A methionine on a strand of coiled-coil domain-containing protein 25 lies within this binding site, two positions from an arginine. The binder is a nanobody, and both chains are numbered sequentially.

Target: MVFYFTSSSVNSSAYTIYMGKDKYENEDLIKYGWPEDIWFHVDKLSSAHVYLRLHKGEKIEDIPKEVLMDCAHLVKANSIQGCKMNNVNVVYTPWSNLKKTADMDVGQIGFHRQKDVKIVTVEKKVNEILNRLEKTKMERFPDLEAEKECRDHEERNEKKAQIQEMKRREKEEMKKKREMDELRSYSSLMKVENMSSNQDGNDSDEFM

Starting nanobody: EVQLVESGGGLVQAGGSLRLSCVASGISLRGLILAWYRQPPGNERDWVATIYETQINYADSVKGRFTVSRDNAKNTLYLQMNSLEPEDTATYYCWDDIHQIWGQGTLVTVSS

Folding the sequences together gives this model.
Amino acid sequence: MVFYFTSSSVNSSAYTIYMGKDKYENEDLIKYGWPEDIWFHVDKLSSAHVYLRLHKGEKIEDIPKEVLMDCAHLVKANSIQGCKMNNVNVVYTPWSNLKKTADMDVGQIGFHRQKDVKIVTVEKKVNEILNRLEKTKMERFPDLEAEKECRDHEERNEKKAQIQEMKRREKEEMKKKREMDELRSYSSLMKVENMSSNQDGNDSDEFM
Amino acid sequence: EVQLVESGGGLVQAGGSLRLSCVASGISLRGLILAWYRQPPGNERDWVATIYETQINYADSVKGRFTVSRDNAKNTLYLQMNSLEPEDTATYYCWDDIHQIWGQGTLVTVSS
């Protein structure tokens, strides 16, 4: 079972947040994460794995502050030890930066690039944030593999369409350049003809 | 290929009703988290309602006036809007929360 939440910012954005029920569901979420997903976890303590799904084209630096704090508070509240503490550090990084190898235990995770792991501090519990998120909560039994395949299929189709549009624009730009070059060549010929025709018996040479 | 298409918007007087439809193509709505949002003219997009199976949540501003439903056989999401007020004037969008797909929107204008 996967819990789903919605976080809204002031700027007309809606963000999907999801969280596994236990460490076994977290293994499936790691396996079938999306490139747009940002993973959140309490630093140095056991906690839930919380994922924020970014919109296509957004980067981790684009997360609105209110959305970032919603995710950080949610993961802190879902840590047995962390929920009782103040000034808890929460780490977050793109799903693609998560490293899970065959020799790792359930619940164990590493990073491909430590420099891509960011930190935010939750000073204390804020009930307003947690109550607002709880009102959006949906309990789902998703087919994670099928949903990721659908996402990957749509990405392949979009990339195909982008390549076709780039080729069309490139062909149009080359056509416009050729037409402009021809116009300049024609204009140069007209100037030579005018210089020739403007000769009227003095020593200056003009072609027309 | 996956599209959401809203319809049913229009001009209505205050106190009136409208029913919006969102028809999906290229994807089944079954098992998805679906939502309605609205964008008032010159303002940000606001959440209206979310549905997952029998679980439904509404924004406080529309509770008791709006009802969300779906018909899986028609692959369609609905928003029944009753007791409309001028403040309900907006472009209404359906949203697939799982695949992050927006519809193109349908305009609702509520005159006083």

All structures and binding effects here are computed, not measured.

At the start, binder Ile33, Thr50, Tyr52 and Gln55 surround target Met138, while binder Ile33, Tyr52 and Ile98 rest against target Arg140. Substitutions are always in the nanobody, and each variant is compared with the parent sequence, the best design up to that point.

## Variant 1

What do Gly31→Ala, Leu32→Tyr and Ile98→Ala do?

Prediction: Affinity decreases sharply, and no reliable complex emerges. In the parent, Gly31 of CDR1 makes a backbone hydrogen bond to target Arg140, which Leu32 only grazes. Ile98 of CDR3 lies against target Tyr4 and Arg140, a surface alanine may be too short to cover.

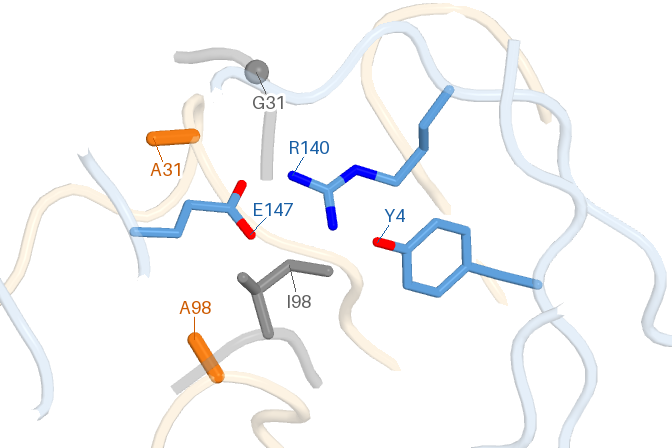
Ile98→Ala and Gly31→Ala near target Tyr4 and Arg140, with old side chains gray, new ones orange and target residues blue. The close-ups each come from a single predicted structure, whose polar contacts are dashed; the text follows the consensus of the predictions, so the two can differ.

## Variant 2

How do Ile33→Arg, Gln55→Tyr and His99→Ile fare?

Prediction: They are strongly deleterious, leaving the binding mode uncertain. Ile33 spans target Tyr4, Met138 and Arg140, so arginine may bring like charges together. Gln55 normally touches target Met138, while His99 is peripheral.

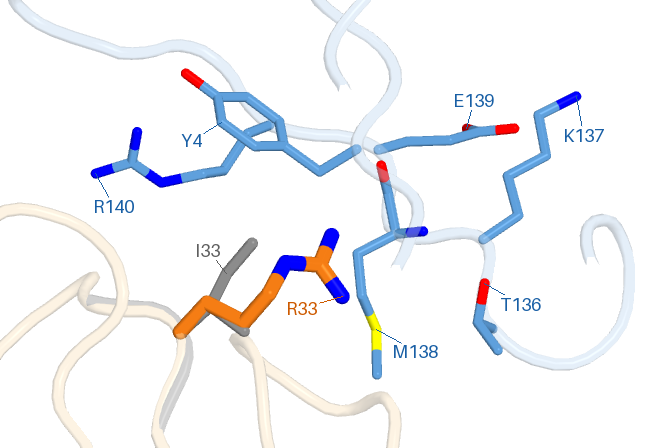
Ile33→Arg overlaid on the parent pose, near target Tyr4, Met138 and Arg140.

## Variant 3

What about Ile27→Met, Gly31→Val and Ile98→Gln?

Prediction: The set is highly unfavorable, with no dependable pose. Ile27 has no lasting contact to lose. Branched valine could strain the backbone that bonds to target Arg140, and glutamine makes a hydrophobic contact polar.

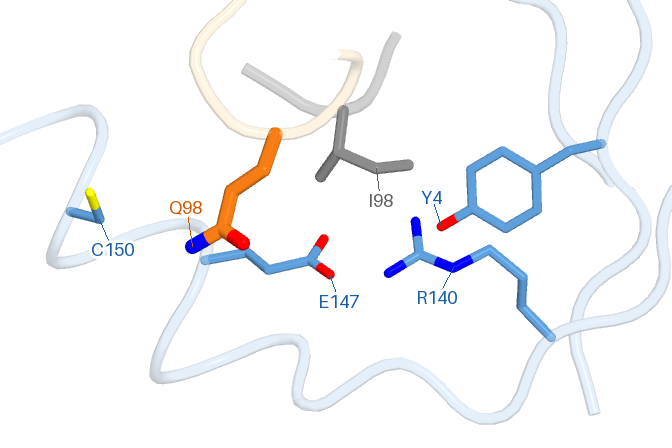
Ile98→Gln near target Tyr4 and Arg140.

## Variant 4

What follows from Thr50→Met, Tyr52→Glu and His99→Ile?

Prediction: Affinity decreases greatly, and the binder cannot be placed with confidence. Thr50 and Tyr52 of CDR2 both meet target Met138, with the tyrosine also covering Glu139 and Arg140. Glutamate gives up that ring and may be repelled by Glu139.

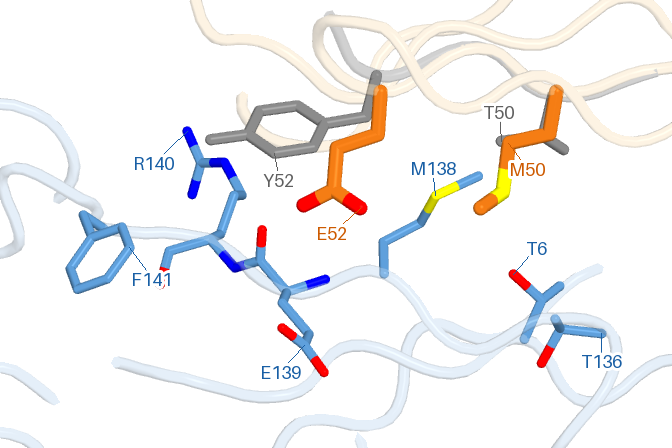
Tyr52→Glu and Thr50→Met overlaid on the parent pose, near target Met138, Glu139 and Arg140.

## Variant 5

What happens with Ile33→Arg, Ile98→Thr and His99→Arg?

Prediction: This is very deleterious, again without a trustworthy structure. Both isoleucines on target Tyr4 and Arg140 become polar, which probably undermines their shared hydrophobic patch.

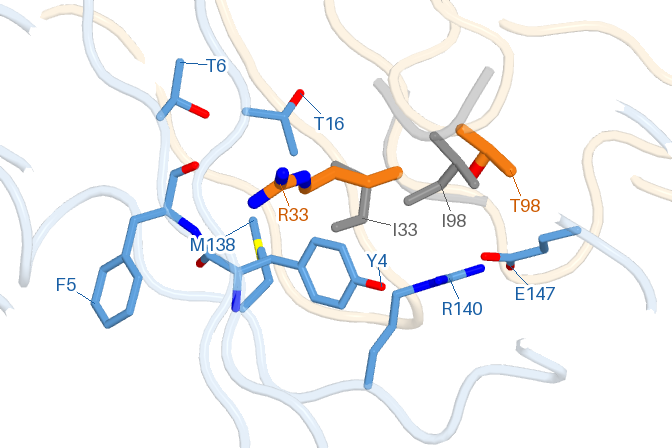
Ile33→Arg and Ile98→Thr overlaid on the parent pose, near target Tyr4 and Arg140.

## Variant 6

How does the site receive Gly31→Tyr, Ile33→Met and Ile98→Gly?

Prediction: The result is strongly unfavorable and the pose unresolved. Methionine stays hydrophobic, but glycine removes a side chain from target Tyr4, and tyrosine adds bulk beside Arg140. Their effects cannot be separated.

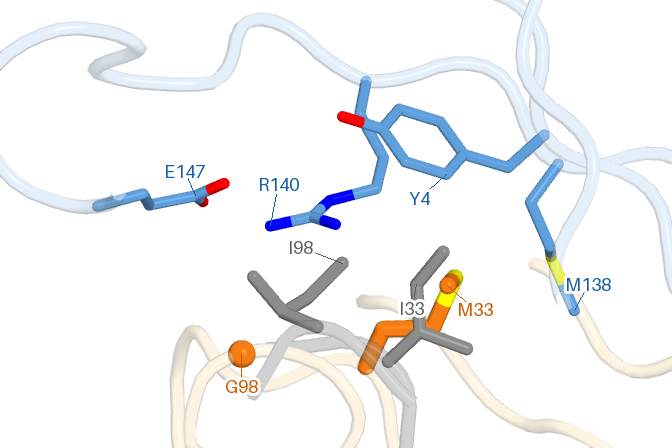
Ile33→Met and Ile98→Gly near target Tyr4, Met138 and Arg140.

## Variant 7

What comes of Ser28→Pro, Leu34→Phe and Asn57→Arg?

Prediction: Affinity increases, and this becomes the parent sequence. Asn57 of CDR2 bonds to the backbone of target Lys135. Arginine bonds instead to that of Lys137 and lays its long side chain against Met138. This may explain the gain, although Pro28 and Phe34, neither in steady contact, arrive with it.

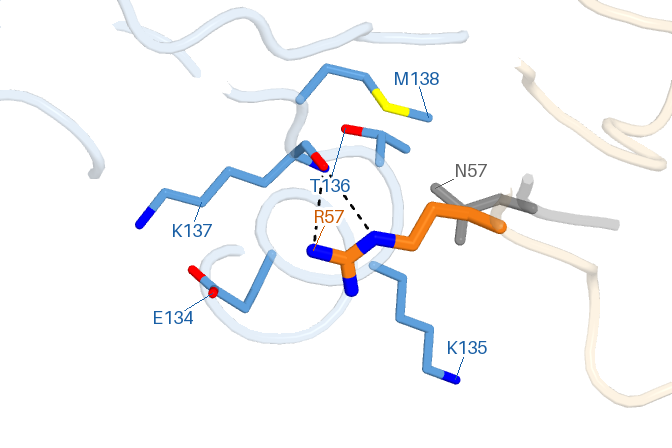
Asn57→Arg near target Lys135, Lys137 and Met138.

## Variant 8

What is the effect of Gly31→Trp, Gln55→Gly and Gln100→Asn?

Prediction: Affinity decreases steeply, with no credible pose. Gln55 covers target Met138 and bonds to the Glu139 backbone, while Gln100 of CDR3 bonds to target Thr16 and the Arg53 backbone. Shorter residues may not reach, and tryptophan could crowd position 31.

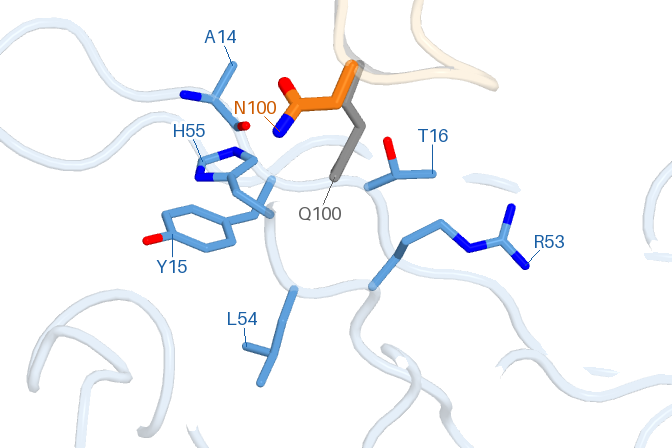
Gln100→Asn overlaid on the parent pose, near target Thr16, Arg53 and His55.

## Variant 9

What does Asp97→Ala do alone in CDR3?

Prediction: It is beneficial and is carried forward. Alanine gives up a hydrogen bond to target Thr6 and packing against Thr16, but keeps the backbone bond to Thr16. Binder Trp95 now reaches Thr6, although binder Glu44 and Gln100 lose some packing. Perhaps partly burying aspartate's charge costs more than its bond repays.

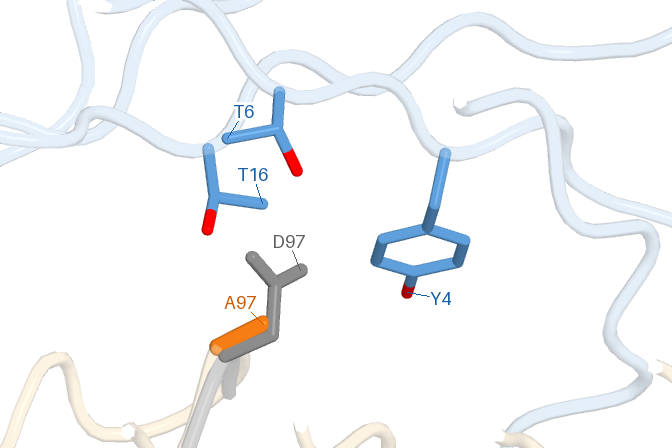
Asp97→Ala near target Thr6 and Thr16.

## Variant 10

Where do Tyr52→Trp, Glu53→Asp and His99→Gly lead?

Prediction: They are unfavorable, and the binder shifts. Tryptophan holds none of tyrosine's contacts with target Met138, Glu139 and Arg140, suggesting that the larger ring fits poorly. Binder Thr50 also leaves Met138, and binder Arg45 leaves target Ser12. Positions 53 and 99 have little contact to lose.

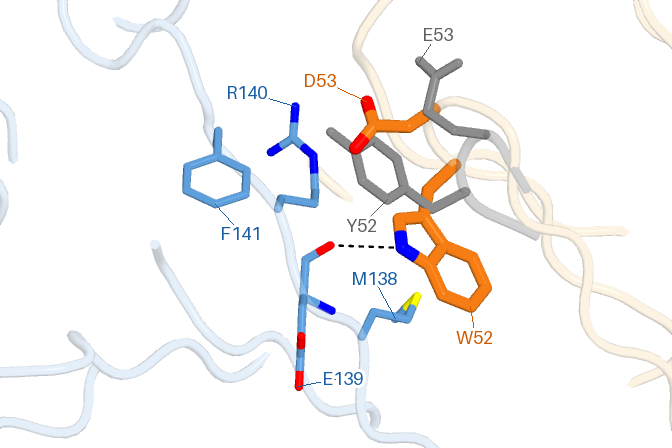
Tyr52→Trp and Glu53→Asp near target Met138, Glu139 and Arg140.

## Variant 11

How do Thr50→Ile, Ile51→Met and Ile56→Leu compare in CDR2?

Prediction: The combination is favorable, and all three join the parent sequence. Ile50 keeps threonine's contact with target Met138 and adds Thr136, plausibly because it offers more nonpolar surface. Met51 only brushes Met138 and Leu56 makes no steady contact, though either could help indirectly.

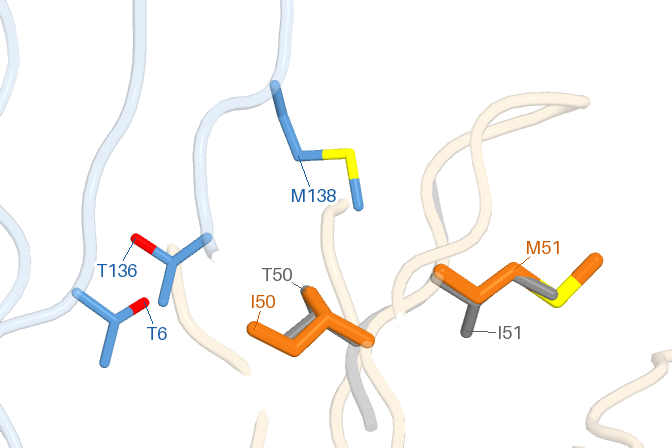
Thr50→Ile and Ile51→Met near target Thr136 and Met138.

## Variant 12

What results from Gly31→Tyr, Tyr52→Glu and Ile98→Thr?

Prediction: Affinity decreases markedly. Tyr31 loses the backbone bond to target Arg140, and Glu52 retains only Met138. Thr98 trades target Tyr4, Arg140 and the Arg53 bond for Trp34. All three positions thus loosen their hold on Arg140.

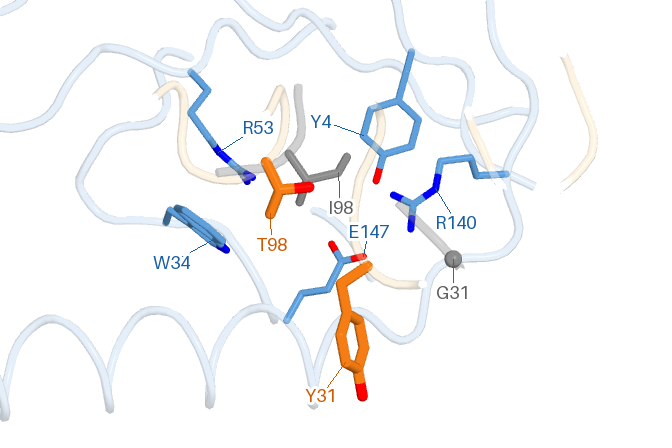
Ile98→Thr and Gly31→Tyr near target Tyr4, Trp34 and Arg140.

## Variant 13

What does the reversion Pro28→Ser do?

Prediction: It is neutral, and the parent keeps proline. Neither residue steadily touches the target, so the gain in variant 7 more likely comes from Arg57, Phe34 or both.

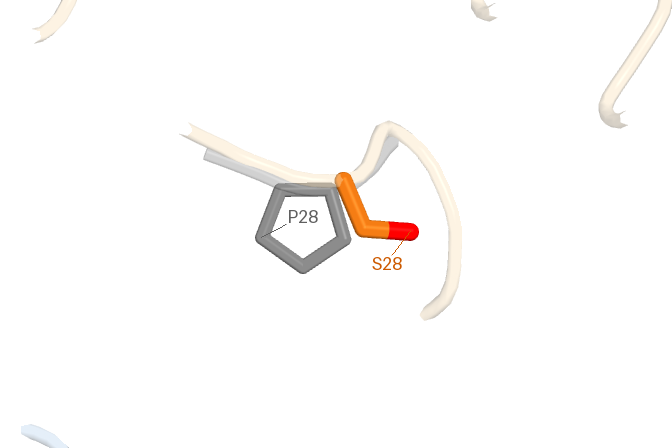
Pro28→Ser, with no target residue near enough to draw.

## Variant 14

What about Gly31→Glu, Tyr52→Trp and Ile98→Leu?

Prediction: They are severely deleterious, and no convincing complex forms. Glutamate could in principle pair with target Arg140, and the other substitutions are conservative. All three positions border that arginine, however, so shape may matter more here than chemical class.

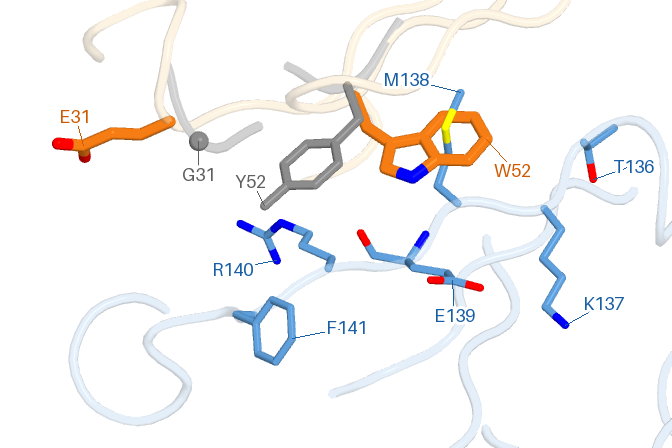
Tyr52→Trp and Gly31→Glu overlaid on the parent pose, near target Met138 and Arg140.

## Variant 15

How do Gly31→Ser, Ile50→Pro and Ile98→Phe behave?

Prediction: Affinity decreases substantially as the pose moves. Ser31 loses target Arg140, and Pro50 loses Thr136. Phe98 leaves its predecessor's partners for target Trp34, Glu147 and Cys150, and binder His99 bonds to Glu154. These contacts apparently cannot compensate, particularly as binder Ile33 leaves Tyr4 and Met138.

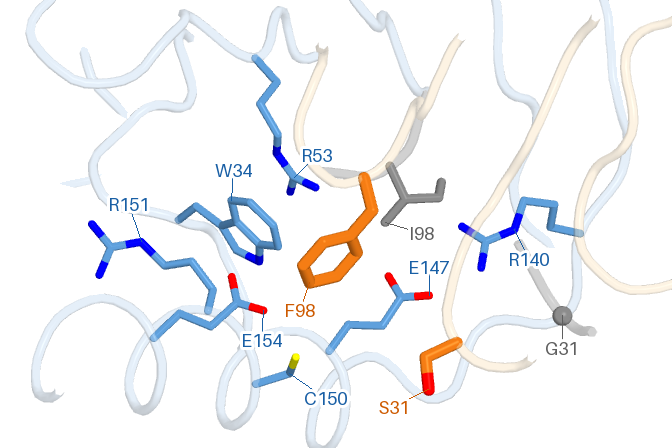
Ile98→Phe and Gly31→Ser near target Trp34, Arg140, Glu147 and Cys150.

## Variant 16

What changes with Arg57→Asn, Ala97→Gln and Gln100→Val?

Prediction: The variant is highly unfavorable. Gln97 adds hydrogen bonds to target Thr6 and the Phe5 backbone, but Asn57 withdraws from Met138 and Lys137. Val100, lacking an amide, loses the bonds to the backbones of target Thr16, Arg53 and Leu54, along with packing against His55. The losses presumably dominate.

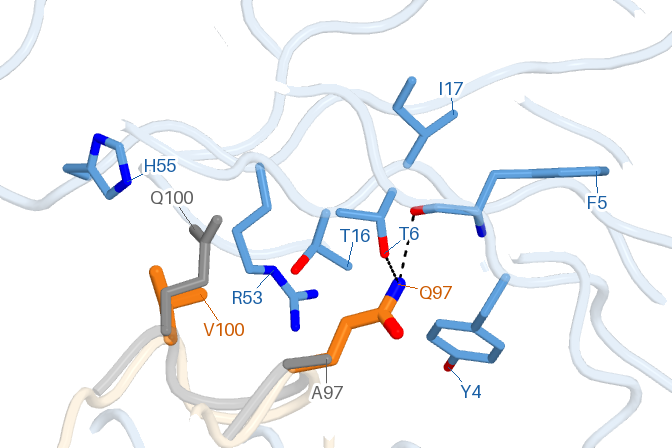
Gln100→Val and Ala97→Gln near target Thr6, Thr16, Arg53 and His55.

## Variant 17

What do Gly31→Ala, Ile50→Thr and Ala97→Leu bring?

Prediction: They are strongly deleterious. Ala31 keeps the bond to target Arg140, Leu97 adds packing against Tyr4 and Thr16, and binder Gln100 gains contact with Thr16. Meanwhile, Thr50 and binder Trp47 both lose target Thr136. The contacts do not readily explain so large a drop.

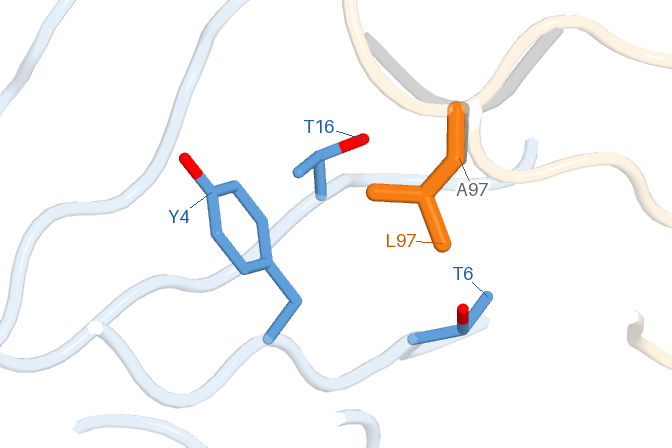
Ala97→Leu near target Tyr4, Thr6 and Thr16.

## What the target wants

The best design is variant 11, predicted to bind far better than the start. It carries Ser28→Pro, Leu34→Phe, Thr50→Ile, Ile51→Met, Ile56→Leu, Asn57→Arg and Asp97→Ala.

Final nanobody: EVQLVESGGGLVQAGGSLRLSCVASGIPLRGLIFAWYRQPPGNERDWVAIMYETQLRYADSVKGRFTVSRDNAKNTLYLQMNSLEPEDTATYYCWDAIHQIWGQGTLVTVSS

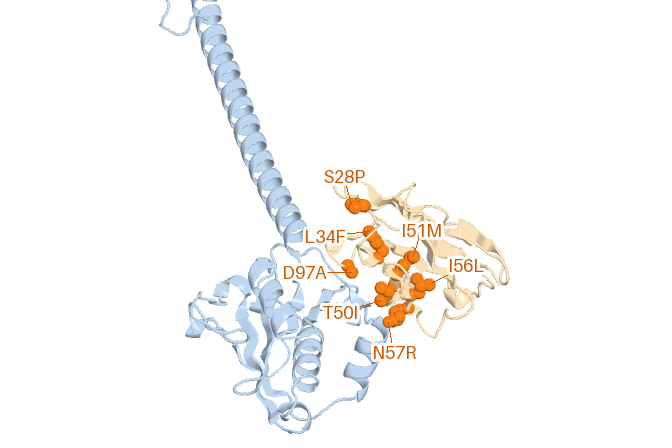
The final complex, with the target pale blue, the binder pale orange and side chains that differ from the start as orange spheres.

The predictions favor close packing around target Met138 and Arg140: hydrophobic Ile33, Ile50 and Ile98, the ring of Tyr52, and the long side chains of Gln55 and Arg57, which also bond to the target backbone. They favor glycine at binder position 31, a small uncharged residue at 97, and glutamine's reach and amide at 100. The framework adds support, including a salt bridge from binder Asp60 to target Lys135.

They disfavor arginine at 33, glutamate or tryptophan at 52, and replacing Gly31 or Ile98, although these substitutions always come in groups, so individual blame is uncertain. Extra contacts alone do not ensure higher predicted affinity.